The target is UPF0235 protein GCM10011611_18480 from Aliidongia.

Target sequence: MIGTASPESPREASSALILTTEGIRLRVRVKPGASRQVVLGRSRLSDGAAVVVIAVSAPPEGGKANEAVVALLAKLWGVPRSRIAIRVGATSRTKLLEVEGDPTTLASRLSQWLLTLPEV

Starting minibinder sequence: SDAFAIAIIFVNQLEEAKSPEERAEILKIFVNVLKKQGYDPEKRRRAKRLVIRLMQKMRNKDFFEEVVKALEKFMEEEENQ

Predicted starting complex, target first:
Amino acid sequence: MIGTASPESPREASSALILTTEGIRLRVRVKPGASRQVVLGRSRLSDGAAVVVIAVSAPPEGGKANEAVVALLAKLWGVPRSRIAIRVGATSRTKLLEVEGDPTTLASRLSQWLLTLPEV
Amino acid sequence: SDAFAIAIIFVNQLEEAKSPEERAEILKIFVNVLKKQGYDPEKRRRAKRLVIRLMQKMRNKDFFEEVVKALEKFMEEEENQ
């Protein structure tokens, strides 16, 4: 049986996105020190907040995990690294990514990308 | 579509908001995105219709009339230009 690839509502798949006038924000949870670097899928934190879970092999300290996340997503989305910035929030592993660009284009592209991701 | 994508994100943000102040900020951003993108009248009406349909399926509809009124005001301003 094909597992979690069943149809999901576009609203649910896009729950980690936040529209801004300068582009879009994406809520992520970073798992540093993993065996490989990959986007694992969509999930929800215990407070209900939607995130994309990203594993990176880089260690958490010195900003190396952040650099690995930016590099991975820039390559996946085909955008310059300079268009992606990470905010450091109250928790070190839950972060907001700022993606600069046309908000409407980014909303469409990232929403479609999120639909390709499994739930984890 | 572009209109569908921004509408679903906007409605998600409204549903997650915890205060009237937060909802007002979210609405301001949505309106500014529509203005900045230069959406033609058809795309603006489509975006409005999609928002209304999505909001009608929300569990909490307390903010529904306020959002619709703000969107209608936005549409009127653009038609008068």

All structures and all changes in binding described here come from computation, not from measurement.

The first variant carries N12→S, in helix 1 of the binder, and is predicted to bind worse than the starting design. The asparagine rests against target R11 and hydrogen-bonds to both its backbone and its side chain. Serine only grazes target R11, S14 and S15, probably because its hydroxyl cannot reach as far as the amide. The starting design remains the parent, the best design so far and the one on which the next edit is made.

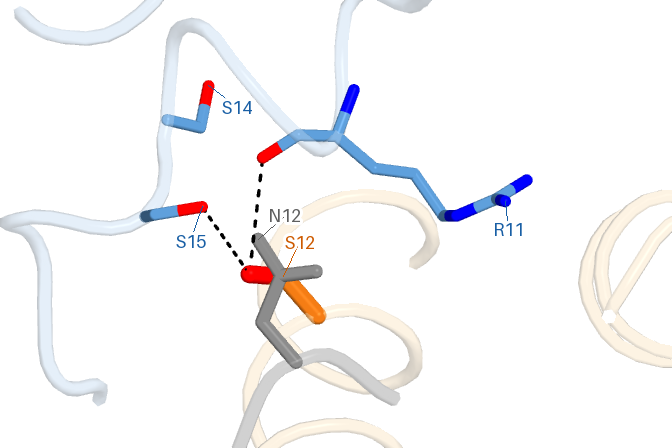
Binder edit N12→S, with the old side chain in gray, the new one in orange and target R11, S14 and S15 in blue. The close-ups each come from a single predicted structure, whose polar contacts are dashed; the text follows the consensus of the predictions, so the two can differ.

N12→D, at the same position, is predicted to weaken binding greatly. Aspartate forms a salt bridge with target R11 and lies against target S15, but the hydrogen bond to the R11 backbone is gone. Although close to asparagine in shape, a charged aspartate side chain cannot donate a hydrogen bond, and pairing the charges apparently does not make up for that. The edit is dropped.

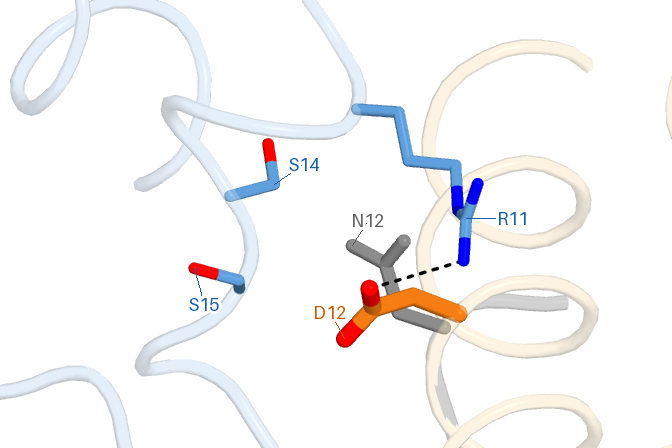
Binder edit N12→D beside target R11, S14 and S15.

One residue along helix 1, Q13→D leaves predicted binding about the same. The glutamine contacts I18 and L19 on a target strand and hydrogen-bonds to the L19 backbone. Aspartate keeps that bond and the I18 contact but no longer packs against L19, which binder I29 now touches. The preserved backbone bond may be why a shorter, charged residue is tolerated. With no gain, the parent keeps Q13.

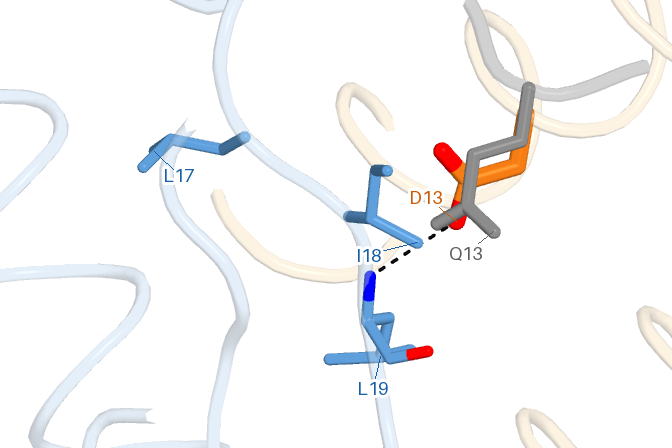
Binder edit Q13→D with target L17, I18 and L19.

With N12→Y, the modelled interface deteriorates sharply. Tyrosine leans on target S15 and retains none of the asparagine's hydrogen bonds or packing with target R11. The bulky ring presumably cannot place a polar group where the compact amide does. The parent is unchanged.

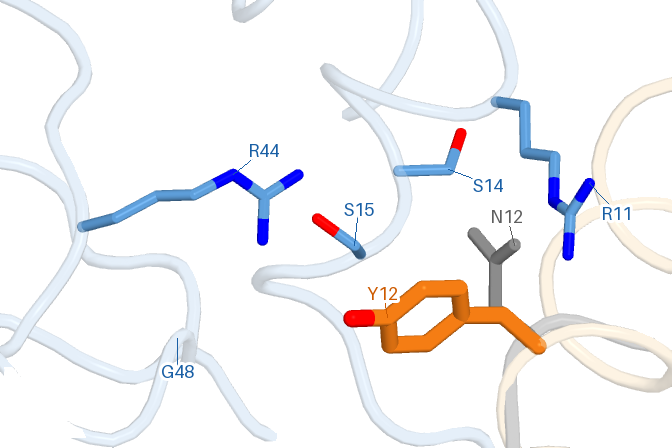
Binder edit N12→Y among target R11, S14, S15, R44 and G48.

Trimming a helix 1 side chain by one carbon, I6→V makes no appreciable difference to predicted binding. The isoleucine touches target L19 and T104, whereas valine reaches only T104. Binder I29 picks up a contact with L19, so this hydrophobic target residue may stay adequately covered. The edit is not carried forward.

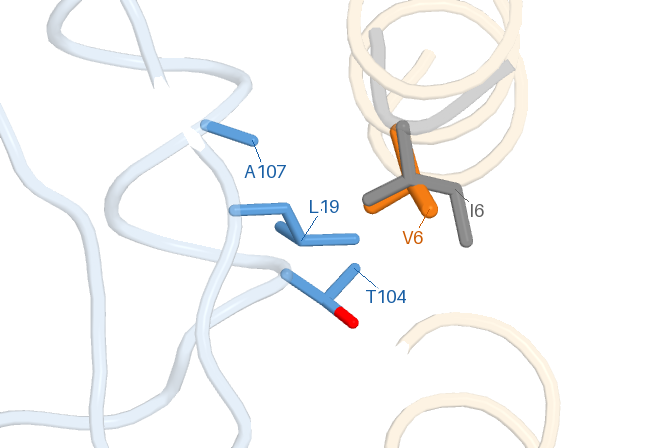
Binder edit I6→V near target L19, T104 and A107.

The N12→E variant is predicted to bind far worse than the parent. Glutamate lies against target R11 and S15 and forms a salt bridge with the arginine, yet makes no bond to its backbone. Elsewhere, binder I8 loses contact with target P10, and binder Q37 loses its hydrogen bond to target D102. Serine, aspartate, tyrosine and glutamate all give up the R11 backbone bond, which suggests that it is a large part of what asparagine contributes. N12 stays.

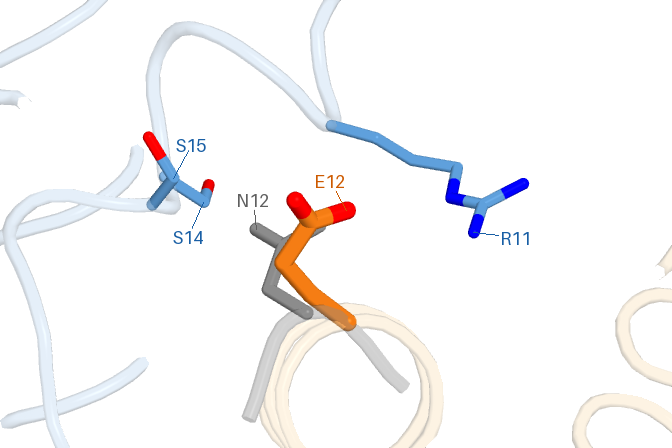
Binder edit N12→E alongside target R11, S14 and S15.

E15→D, farther along helix 1, is predicted neither to strengthen nor to weaken binding. Both acids form a salt bridge with target R11. Arginine is long and flexible, and can plausibly meet the carboxylate at either distance. The parent retains its glutamate.

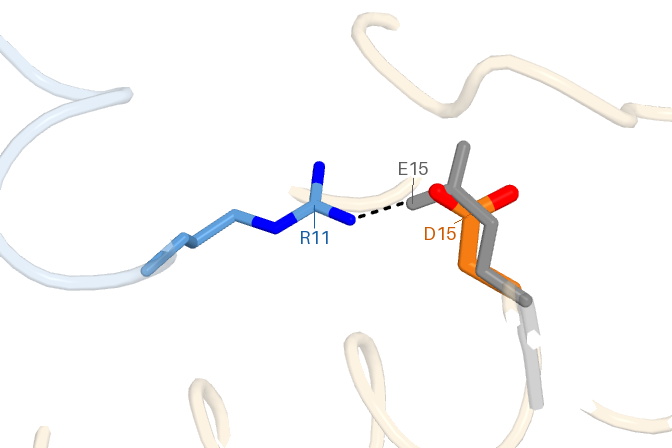
Binder edit E15→D and target R11.

Replacing a helix 1 valine, V11→S is predicted to weaken binding. Old and new side chains alike make only glancing contact with target R11, so the contacts do not explain the result. One possibility is that the nonpolar valine supports the binder's own packing in a way that serine cannot. The edit is discarded.

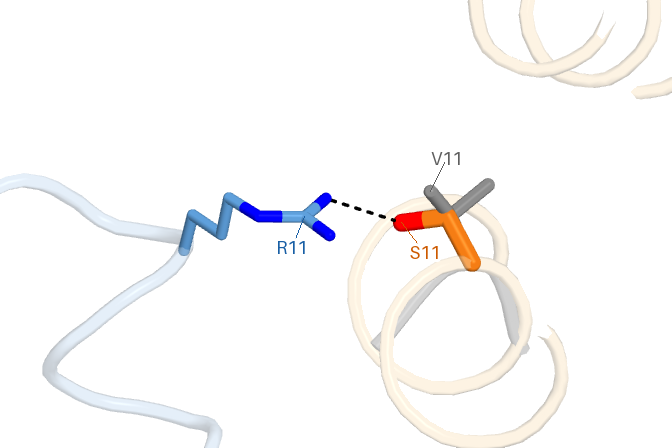
Binder edit V11→S next to target R11.

In helix 3, L54→V leaves the modelled interface about as good as before. The leucine scarcely reaches target R11, while the valine settles against it, and binder I6 loses its contact with target L19. These shifts may offset each other, or each may matter little. The parent keeps L54.

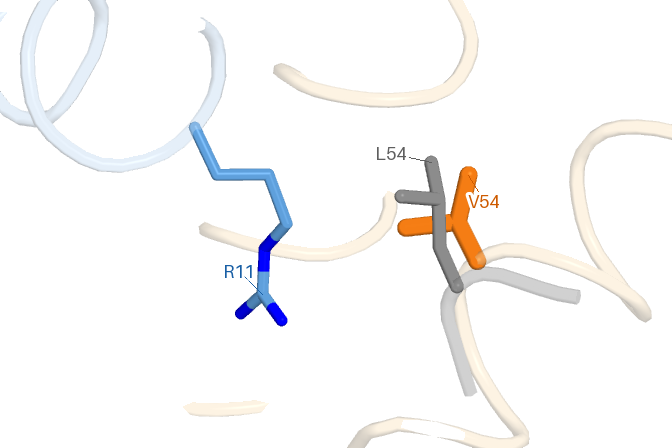
Binder edit L54→V shown with target R11.

Near the start of helix 1, D2→Q gives a variant predicted to bind about as well as the parent. Glutamine rests on target T104 just as aspartate does. The negative charge therefore seems dispensable at this position, though removing it brings no benefit, and the edit is not adopted.

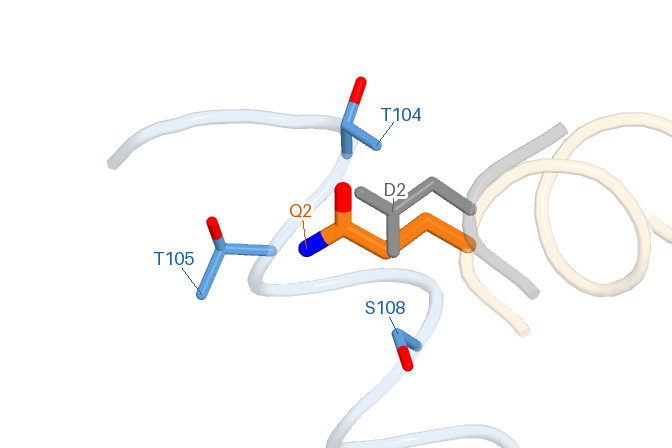
Binder edit D2→Q near target T104, T105 and S108.

D2→Y puts an aromatic ring at the same site, and predicted binding again holds steady. Tyrosine keeps the contact with target T104 and extends to target S108. Touching more of the target need not help, perhaps because a residue at the tip of a helix remains mobile and exposed to water. D2 stays in the parent.

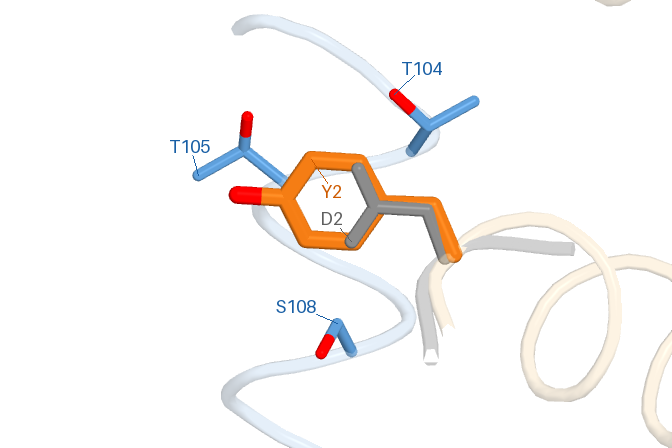
Binder edit D2→Y with target T104, T105 and S108.

Q37→A, in helix 2, is predicted to strengthen binding. The glutamine hydrogen-bonds to target D102 and lies against target T104, whereas alanine only brushes T104. Binder I6 also loses its contact with target L19. These losses do not account for the gain. It may be that fixing a long polar side chain in place and stripping its water costs more than the hydrogen bond returns, or that alanine steadies the helix. This variant becomes the parent.

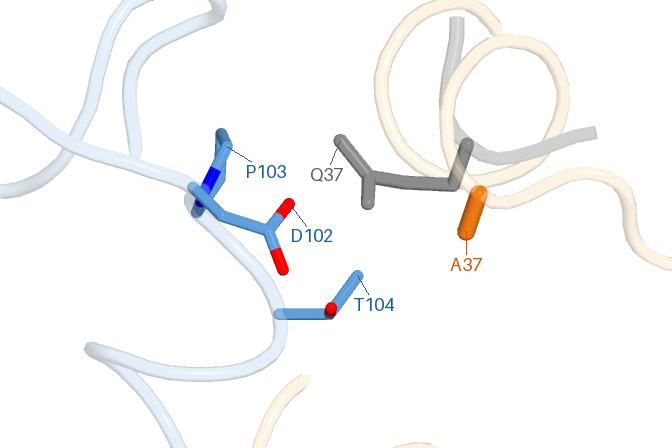
Binder edit Q37→A beside target D102, P103 and T104.

Made on this new parent, I9→F in helix 1 is predicted to weaken binding severely. The isoleucine nestles among target L17, I18, L19 and A107, a hydrophobic patch formed by a strand and a helix. With phenylalanine, the binder cannot be placed on the target with confidence, so no new contacts can be described. A likely reading is that the patch suits a branched aliphatic side chain and lacks room for a rigid ring. I9 is retained.

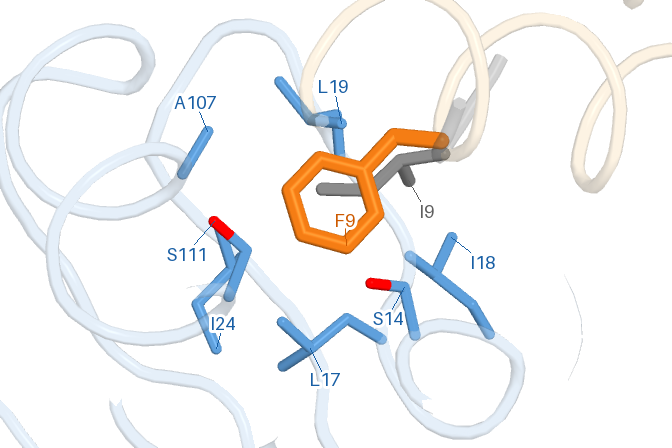
Binder edit I9→F among target S14, L17, I18, L19, I24, A107 and S111.

With A5→D, one turn earlier in helix 1, the modelled interface improves. The alanine sits against target A107 and S108. Aspartate instead contacts target S108 and S111 and hydrogen-bonds to S108. Serine hydroxyls are good partners for a carboxylate, so the gain plausibly reflects a better match to this polar face of the target helix. Nearby packing also shifts: binder I6 regains target L19, while binder Q13 and V11 no longer pack against target L19 and R11, respectively. The parent now carries both A5→D and Q37→A.

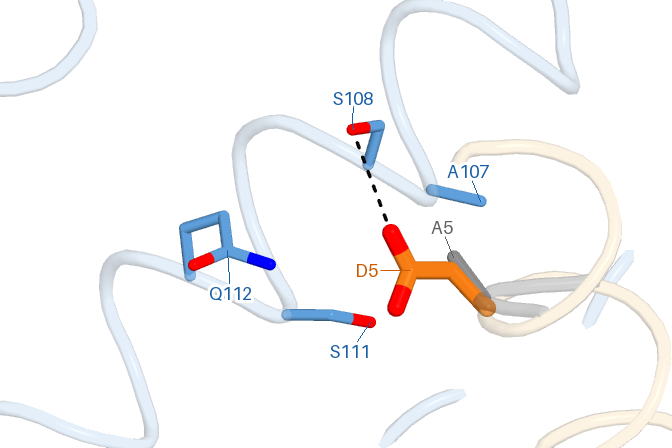
Binder edit A5→D alongside target A107, S108, S111 and Q112.

The M58→D variant, edited in a binder loop, is predicted to bind much worse. Neither residue has a lasting contact with the target, and the only loss at the interface is the contact between binder N32 and target T21, which hardly explains so large an effect. Methionine may help hold the binder's helices together, a role that a short, charged side chain would fill poorly. The edit is dropped.

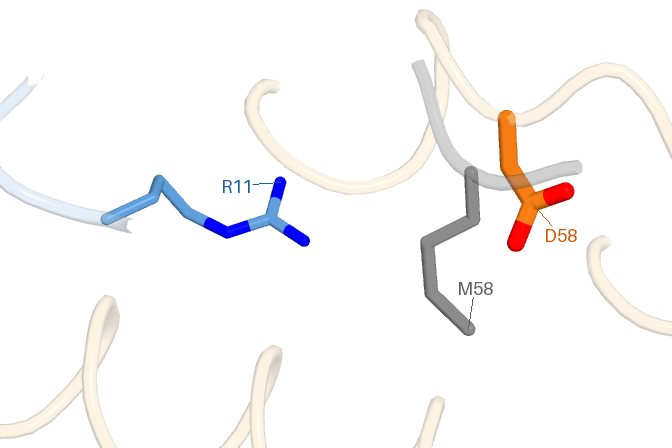
Binder edit M58→D shown with target R11.

M75→I, in helix 4, has essentially no effect on predicted binding. Neither side chain engages the target steadily, although binder N12 gains packing against target R11. Exchanging one hydrophobic residue for another away from the interface probably disturbs little. The parent stays as it is.

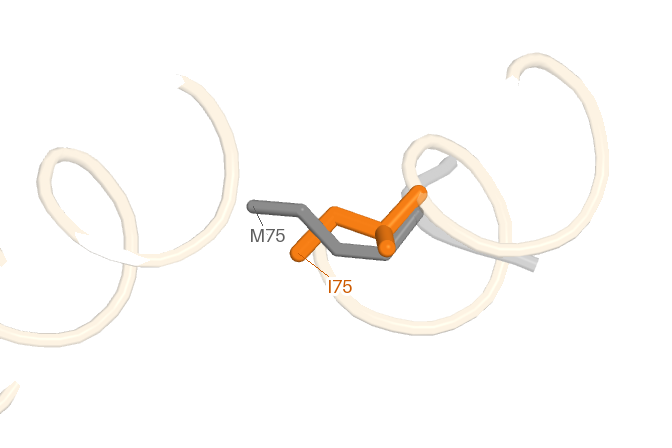
Binder edit M75→I, with no target residue close enough to be drawn.

After I29→V in helix 2, the modelled interface is neither better nor worse. In the current parent, the isoleucine touches T20 and T21 in a target loop, while valine touches target L19 and T20. The smaller branched residue appears to trade one contact for another of similar worth, and the edit is not kept.

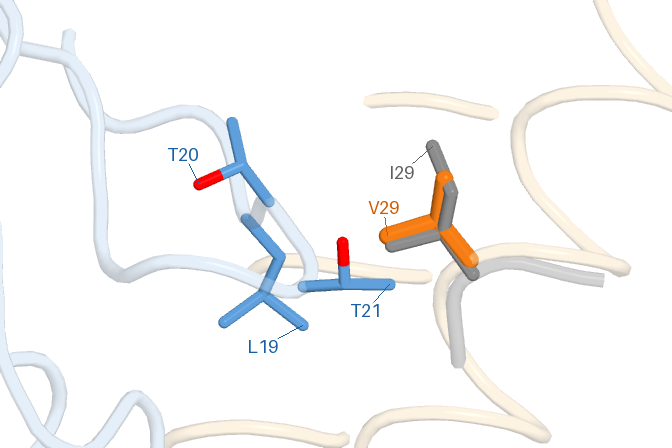
Binder edit I29→V near target L19, T20 and T21.

Reversing a charge in helix 3, K57→E leaves predicted binding much as it is. Neither lysine nor glutamate makes a persistent contact with the target, which is consistent with the charge mattering little here. The parent keeps K57.

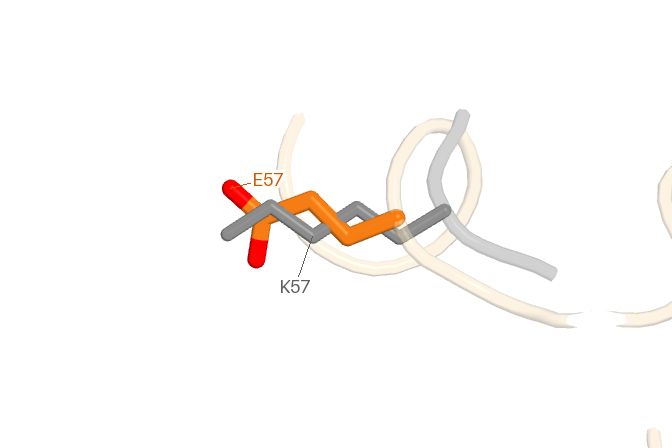
Binder edit K57→E, with no target residue near enough to appear.

The best design overall combines A5→D and Q37→A. It is predicted to bind far better than the starting design, and its interface is modelled with confidence.

Final sequence: SDAFDIAIIFVNQLEEAKSPEERAEILKIFVNVLKKAGYDPEKRRRAKRLVIRLMQKMRNKDFFEEVVKALEKFMEEEENQ

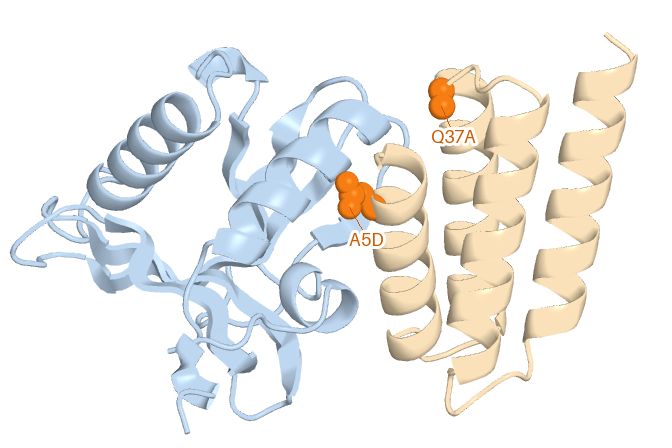
The whole final complex, with the target in pale blue, the binder in pale orange and the side chains changed by A5→D and Q37→A as orange spheres.

Against this target, the predictions favor a binder whose helix 1 presents a hydrophobic center with well-matched polar groups around it. Binder I9 supplies a branched aliphatic side chain for target L17, I18, L19 and A107. Beside it, binder I6 covers target L19 and T104, and binder F4 and I8 meet target P10. Position 12 does best with asparagine, whose neutral amide bonds to both the backbone and the side chain of target R11. Position 5 does better with aspartate than with alanine opposite target S108 and S111. Binder Q13 bonds to the target L19 backbone and binder E15 pairs with target R11, and aspartate serves about equally in either place. Binder E16 pairs with target R27 in the final model, though no variant tests it.

Helix 2 completes the interface: binder I29, N32 and K36 engage the target loop at T20 and T21, and binder V33 rests on target P103. At binder position 37, a small alanine is favored over glutamine even though a hydrogen bond is lost. Positions 2, 6, 29, 54, 57 and 75 tolerate the edits tried without benefiting from them. The predictions argue against phenylalanine at position 9 and against serine, tyrosine or an acid at position 12, even when that acid forms a salt bridge. They also favor keeping binder V11 and M58 nonpolar, although these residues have little or no direct contact with the target.